# Substitutions in a minibinder against an NlpC/P60 domain-containing protein

The target was an NlpC/P60 domain-containing protein from Verrucomicrobiaceae.

Target sequence: MATYHPPVHLNPPPVSTPSVRGKVRLVNGLAIAPSDAPPVVHRAVAAGNRLQKMPYKWGGGHAVLNDNGYDCSGTVSYVLREAGLMKGQMPSRGFFNYGESGEGEWITVWVRDGHVFMIIGGLRLDTGGSTTRTGPRWKTRSRSYKGLVPRHPRGL

Starting binder: SSEEILMSKLRELLAKIDFSKVVSFEVRIKRDENGDMSELGVRYLNKDEDHPRDYLWDAKGKQIN

Here is the predicted structure of the unmutated complex.
Amino acid sequence: MATYHPPVHLNPPPVSTPSVRGKVRLVNGLAIAPSDAPPVVHRAVAAGNRLQKMPYKWGGGHAVLNDNGYDCSGTVSYVLREAGLMKGQMPSRGFFNYGESGEGEWITVWVRDGHVFMIIGGLRLDTGGSTTRTGPRWKTRSRSYKGLVPRHPRGL
Amino acid sequence: SSEEILMSKLRELLAKIDFSKVVSFEVRIKRDENGDMSELGVRYLNKDEDHPRDYLWDAKGKQIN
């Protein structure tokens, strides 16, 4: 069962789309959060970095939380759990009810039937591609968001 | 039986898919030591999508992923 842990802050900002502000940078295959990012975002980025060489694995990251390969929802589960924004793991369909509706300022989970990925500080963490064999990677290329529903941890 | 449950999941999914858009389609079956179906996986890529749709069910028909 997954839960989220919103950050402590004084006044929540208005909902806005985190976009091309370039908050998280990709340098030599690793993501670097800006120094002013919340600690939780730094943890999410670090978790995503740990996954960069992992293969895609059907069911990866579910029964075995620290696995040797991850699927789409196992990837998102791993990162959110390592950041303290979720416990355990859940299937992709579980993310339709994760956190609050809409895009977050720092972290957005994008979910549809059959797939889930996340945006962290404007940088995409996703699995797959034209083949189904690529594990979790930071992606800089655009992709279609058709059919995907955004969710975010409260305050992020 | 697990086979009946999982074949029902497969049939339900296949009925939703517009195969004129499918670029690749994979199905994986795993069986346990007794020969009973223990997992069913489906992964397919639509030509208008950048990422595959991916489903994995256990022997009781619970989606794992």

All structures and outcomes here were computed by prediction, and none was measured in an assay.

## Asp54Ala

In the binder's third strand, Asp54 hydrogen-bonded to the target's Tyr56 and Trp58 and paired backbone to backbone with Gly114. Asp54Ala was flagged as a predicted affinity gain, and this candidate became the reference, the design to beat.

Alanine kept only the backbone pairing. Holding a carboxylate against aromatic rings may have cost more in lost hydration than its hydrogen bonds repaid.

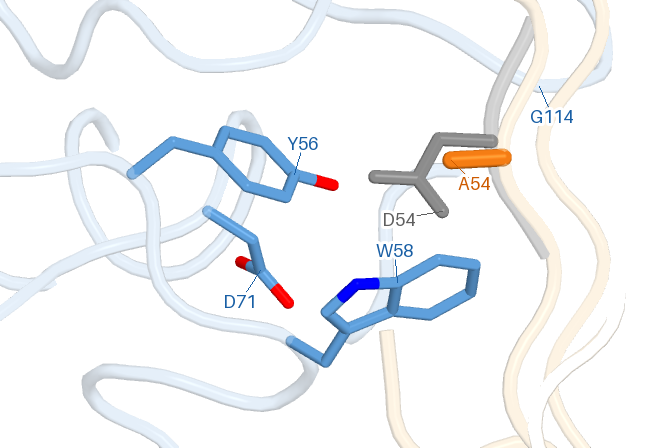
Asp54Ala beside the target's Tyr56, Trp58 and Gly114, with the old side chain gray, the new one orange and target residues blue. These views use one predicted model apiece and draw its polar contacts as dashes; some don't hold up in repeat predictions, and the text doesn't count them.

## Arg43Met and Asn65Leu

The binder's Arg43, in the second strand, lay against the target's Tyr56 and Trp58 and hydrogen-bonded to the Thr132 backbone. Its terminal Asn65 made a backbone hydrogen bond with the target's Ser92. The predicted outcome for target engagement was an improvement, and both substitutions entered the reference.

Met43 kept the aromatic contacts and reached Arg133, while Leu65 settled against Asp71. Added nonpolar contact may have outweighed the lost hydrogen bonds, though neither substitution could be credited separately.

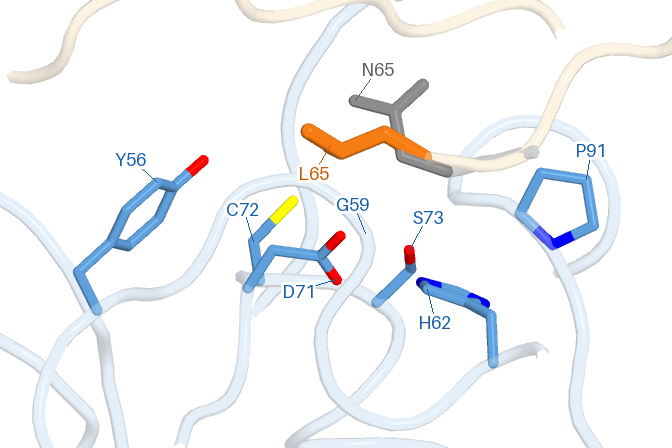
Asn65Leu with the target's Asp71, Cys72, Ser73 and Pro91.

## Glu26Gln and Ala54Leu

Glu26, in the binder's first strand, formed a salt bridge with the target's Arg133, and Ala54 paired with the target's Gly114 backbone. Applied together, these substitutions yielded a much looser predicted binder, and the reference stood.

The complex could not be modelled reliably, so the new contacts were unknown. Glutamine removed the charge needed for the salt bridge, and leucine may have crowded the strand pairing.

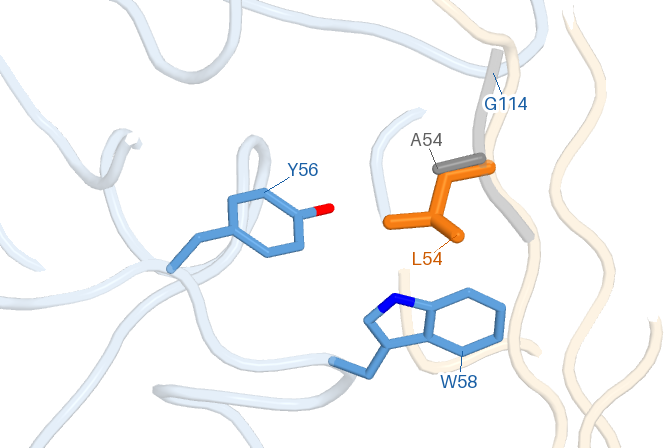
Ala54Leu with the target's Tyr56, Trp58 and Gly114.

## Gly41Tyr

Gly41, in the binder's second strand, only grazed the target's Trp58. With Gly41Tyr, the modelled complex seemed far more loosely bound, and glycine was retained.

No dependable binding arrangement emerged. Glycine's lack of a side chain may have left room for Trp58 that a tyrosine ring would fill.

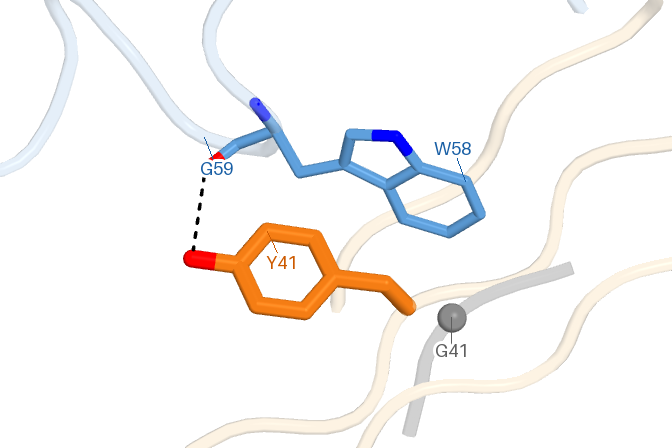
Gly41Tyr near the target's Trp58 and Gly59.

## Ile64Leu

Ile64, in the binder's tail, rested against the target's His62 and hydrogen-bonded to it through the main chain. Swapping in leucine left a weaker predicted binder, so isoleucine stayed.

The hydrogen bond survived, but the packing did not. Isoleucine branches at the beta carbon and leucine one carbon farther out, so bulk near the backbone probably suited His62 better.

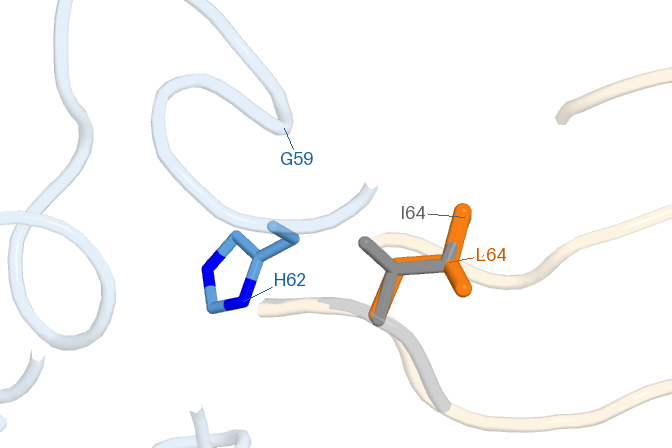
Ile64Leu beside the target's Gly59 and His62.

## His51Gln and Pro52Ser

The binder's loop residue His51 hydrogen-bonded to the target's Arg112, Asp126, Thr127 and Arg143, and also lay against His115 and Gly128. Neighboring Pro52 touched the target only lightly. The takeaway for this pair was that predicted binding held steady, and the reference was unchanged.

Gln51 kept Arg112, His115 and Thr127 but lost the other partners, while Ser52 remained peripheral. Histidine's fuller network apparently brought little net benefit, unless the substitutions offset each other.

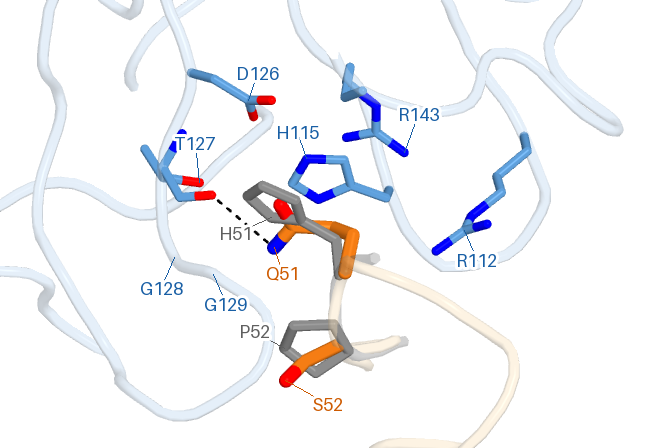
His51Gln and Pro52Ser near the target's Arg112, His115, Asp126 and Arg143.

## His51Ser

This candidate changed only the binder's His51, in its polar site among the target's Arg112, His115, Asp126 and Arg143. His51Ser was flagged as a predicted gain in affinity and joined the reference.

Serine gave up Asp126 and Thr127, kept its bond to Arg143, and added a side-chain hydrogen bond to Arg112 alongside the backbone one. A small, neutral hydroxyl may have fitted between the arginines more comfortably than a ring.

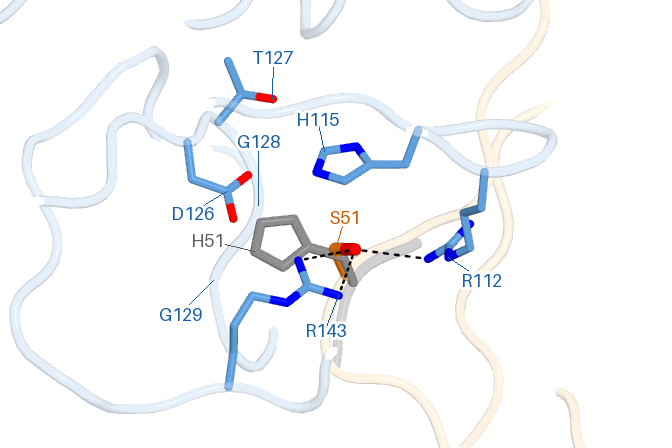
His51Ser among the target's Arg112, His115, Asp126 and Arg143.

## Arg28Lys, Met43Lys and Gln63Glu

The binder's Arg28, in the first strand, leaned on the target's Trp58. Met43 touched the target's Tyr56, Trp58 and Arg133, and Gln63, in the tail, touched its Arg93. The computed outcome for engagement was an improvement, and all three substitutions were carried forward.

Lys28 stayed on Trp58. Lys43 lay along both aromatic rings and restored the hydrogen bond to the Thr132 backbone, while the binder's Glu26 also gained a bond to Thr132. Glu63 packed against Pro91 and formed a salt bridge with Arg93. These new polar links plausibly helped, but their shares could not be separated.

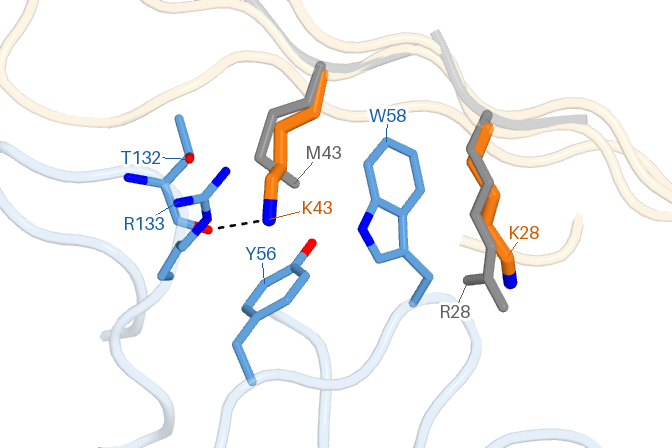
Met43Lys and Arg28Lys with the target's Tyr56, Trp58, Thr132 and Arg133.

## Lys43Glu, Ser51Asn and Glu63Lys

In the reference, Lys43 engaged the target's Tyr56, Trp58 and Thr132. Ser51 bonded to the target's Arg112, His115 and Arg143, and Glu63 paired with its Arg93. These substitutions yielded a far looser predicted binder and were discarded.

Glu43 found hydrogen bonds to Tyr56, Ser130 and Thr131, and Asn51 reached Asp126 and Thr127. However, Lys63 could not form a salt bridge with Arg93, and the binder's Glu26 lost Thr132 and Arg133. The charge reversals were plausible causes, and the new hydrogen bonds evidently did not compensate.

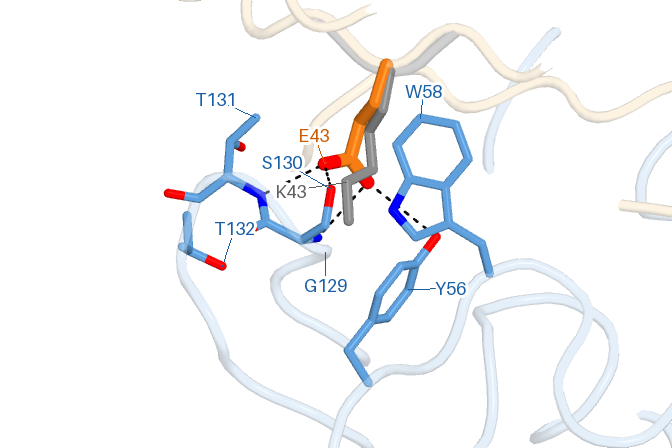
Lys43Glu with the target's Tyr56, Trp58, Ser130 and Thr131.

## Lys28Met

The binder's Lys28 rested on the target's Trp58. With Lys28Met, the modelled complex seemed about as tightly bound, and lysine remained in the reference.

Methionine made the same contact, although the binder's Glu26 slipped off Trp58. Arginine, lysine and methionine all packed here, suggesting that a long, flexible chain mattered more than charge.

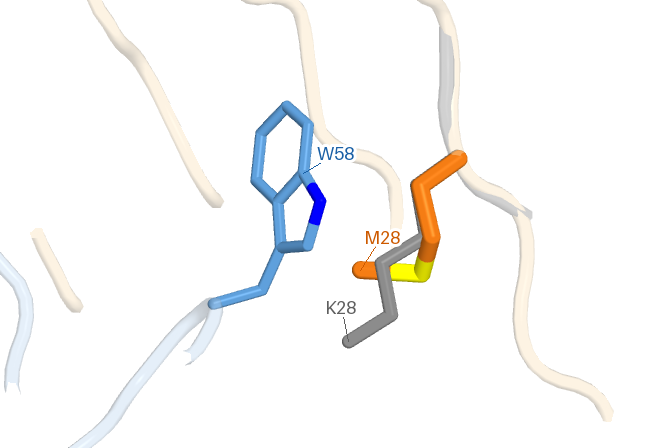
Lys28Met against the target's Trp58.

## Glu26Leu and Leu56Trp

The binder's Glu26 touched the target's Trp58, hydrogen-bonded to Thr132 and formed a salt bridge with Arg133. The binder's Leu56, in the third strand, also touched Trp58. Swapping in leucine and tryptophan left a much weaker predicted binder, and neither was kept.

Both new residues still met Trp58, but Leu26 could make neither polar link, and the binder's Ser51 lost its side-chain bond to Arg112. Losing the carboxylate was a likely cause, though the bulky tryptophan may have contributed.

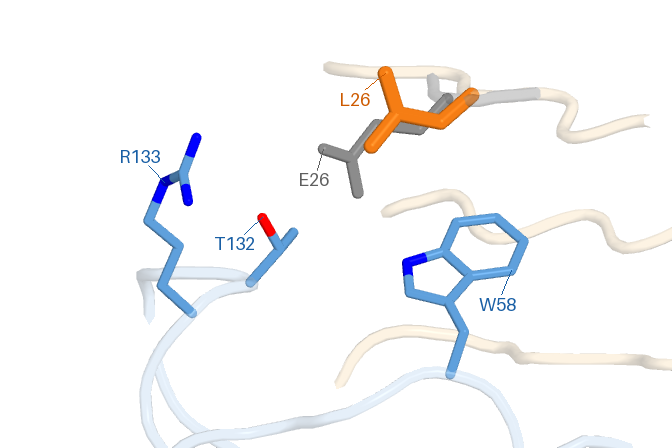
Glu26Leu with the target's Trp58, Thr132 and Arg133.

## Ile64Val

The binder's Ile64 held the target's His62 through packing and a backbone hydrogen bond. For Ile64Val, the takeaway was essentially unchanged predicted binding, so the reference kept isoleucine.

Valine preserved both interactions. It shares the beta branch that leucine lacks, supporting the inference that shape near the backbone counted more than size.

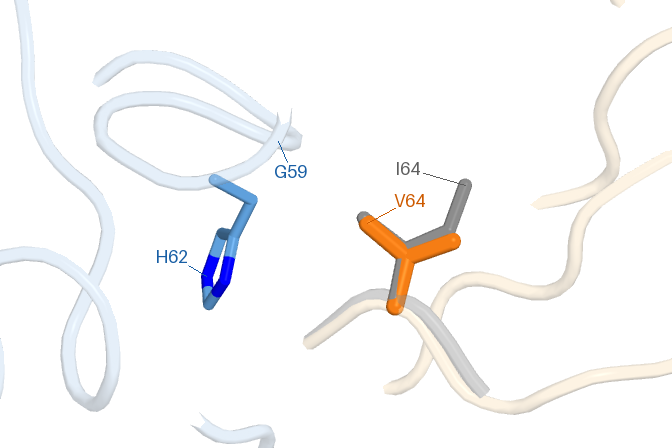
Ile64Val beside the target's Gly59 and His62.

## Ile29Val and Ser51Asp

Ile29, in the binder's first strand, had no consistent contact with the target, whereas Ser51 bonded to the target's Arg112, His115 and Arg143. The pair was flagged as a predicted affinity loss and was not adopted.

Val29 also stayed clear of the target. Asp51 gained a salt bridge with Arg143, but lost the side-chain bonds to Arg112 and His115 and sat near the negatively charged Asp126. The binder's Glu26 also lost its salt bridge. Repulsion from Asp126 may have hurt, although an indirect effect of Val29 remained possible.

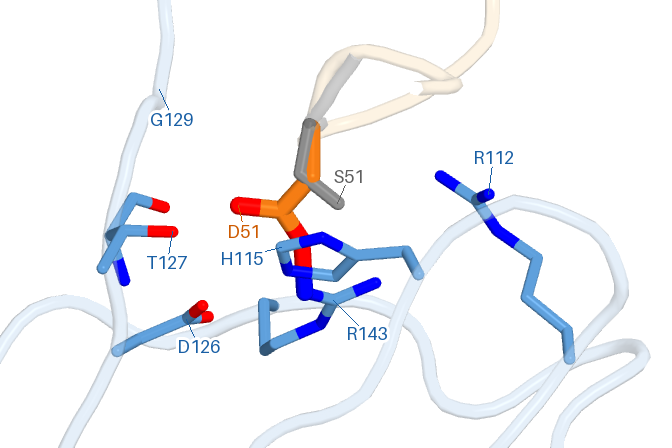
Ser51Asp among the target's Arg112, His115, Asp126 and Arg143.

## Lys28Leu, Ala54Phe and Glu63Asn

The binder's Lys28, Ala54 and Glu63 engaged the target's Trp58, Gly114 and Arg93, respectively. The predicted outcome of replacing them was a large loss of engagement, and the reference stood.

The binder's placement was too uncertain to assign contacts. As in the candidate carrying Leu54, bulk may have obstructed the strand pairing, but the lost charge at 63 and the branched chain at 28 were also suspects.

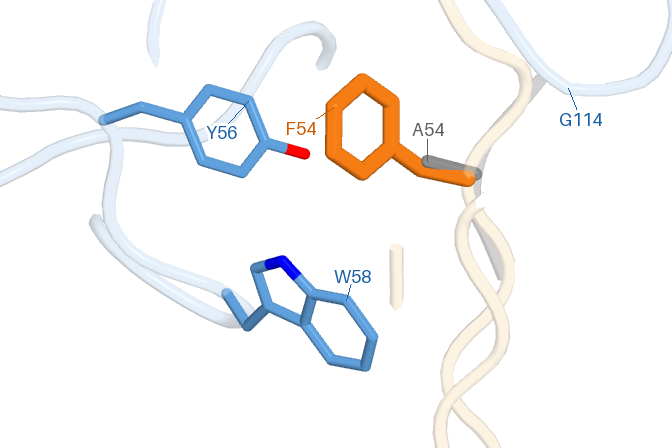
Ala54Phe with the target's Tyr56, Trp58 and Gly114.

## Glu26Asp, Val42Phe and Ile64Lys

The binder's Glu26 linked the target's Trp58, Thr132 and Arg133. Val42, in the second strand, brushed the target's Trp58, and Ile64 held its His62. Together, these substitutions yielded a much looser predicted binder and were dropped.

Asp26 kept only Thr132, apparently too short to reach Arg133. Phe42 added no real contact, and Lys64 lost both the packing and the hydrogen bond at His62. The salt bridge from the binder's Arg53 to the target's Asp113 also disappeared, so several losses probably combined.

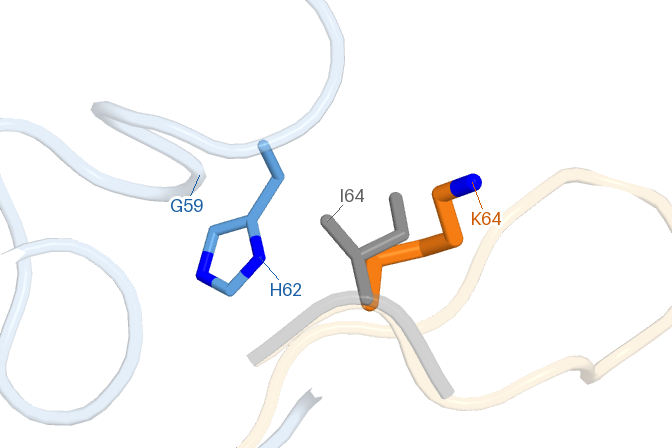
Ile64Lys near the target's Gly59 and His62.

## Lys43Met, Glu49Ala and Leu65Phe

The binder's Lys43 lay on the target's Tyr56 and Trp58 and bonded to the Thr132 backbone. Glu49, in a binder loop, formed a salt bridge with the target's Arg112, and Leu65 touched its Asp71. With these substitutions, the modelled complex seemed far more loosely bound, and the reference was retained.

Met43 kept its packing without the hydrogen bond, Ala49 lost contact, and Phe65 spread onto Tyr56 and Cys72. The Arg53 salt bridge again vanished. Methionine had been accommodated at 43 earlier, so the lost salt bridges or the larger terminal residue seemed likelier causes.

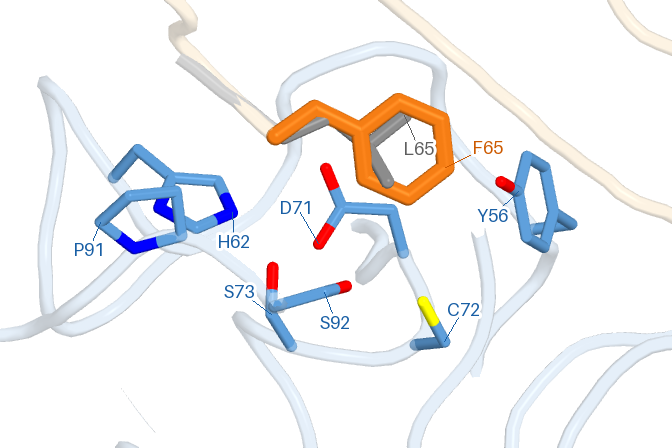
Leu65Phe with the target's Tyr56, Asp71 and Cys72.

## The resulting design

The best design overall came from the Arg28Lys, Met43Lys and Gln63Glu candidate. Relative to the start, it carried Arg28Lys, Arg43Lys, His51Ser, Asp54Ala, Gln63Glu and Asn65Leu. Its predicted binding was far better, and its interface was modelled with confidence.

Final binder: SSEEILMSKLRELLAKIDFSKVVSFEVKIKRDENGDMSELGVKYLNKDEDSPRAYLWDAKGKEIL

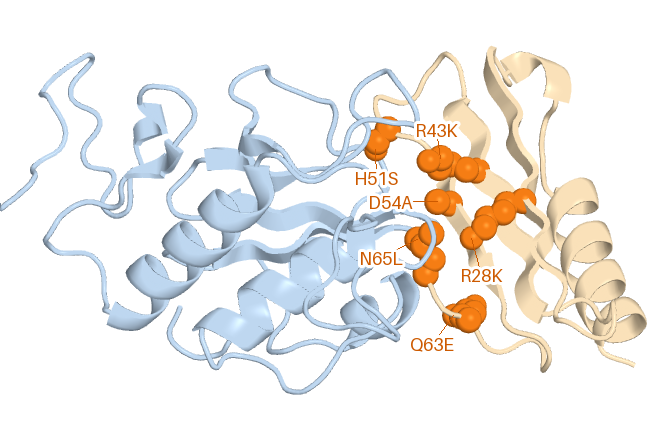
The whole final complex, with the target pale blue, the binder pale orange and side chains that differ from the start as orange spheres.

## What this target wants from a binder

Around the target's Tyr56 and Trp58, the predictions favored long, flexible side chains at binder positions 28 and 43, with lysine at 43 also bonding to Thr132. They favored glycine over tyrosine at 41, and alanine at 54, where the backbone paired with the target's Gly114. Candidates with bulky residues at either position fared much worse.

The best design set glutamates at 26, 49 and 63 against the target's Arg133, Arg112 and Arg93, and its Arg53 against the target's Asp113. Every candidate that replaced one of these glutamates lost predicted affinity, though always alongside other substitutions.

At binder position 51, the predictions favored a small, neutral serine among the target's Arg112, His115 and Arg143. In the tail, they favored beta-branched isoleucine or valine at 64 against the target's His62, with leucine accommodated at 65. Overall, they argued against crowding Trp58, removing the acidic partners of the target's arginines, or adding hydrogen bonds at the expense of fit and charge pairing.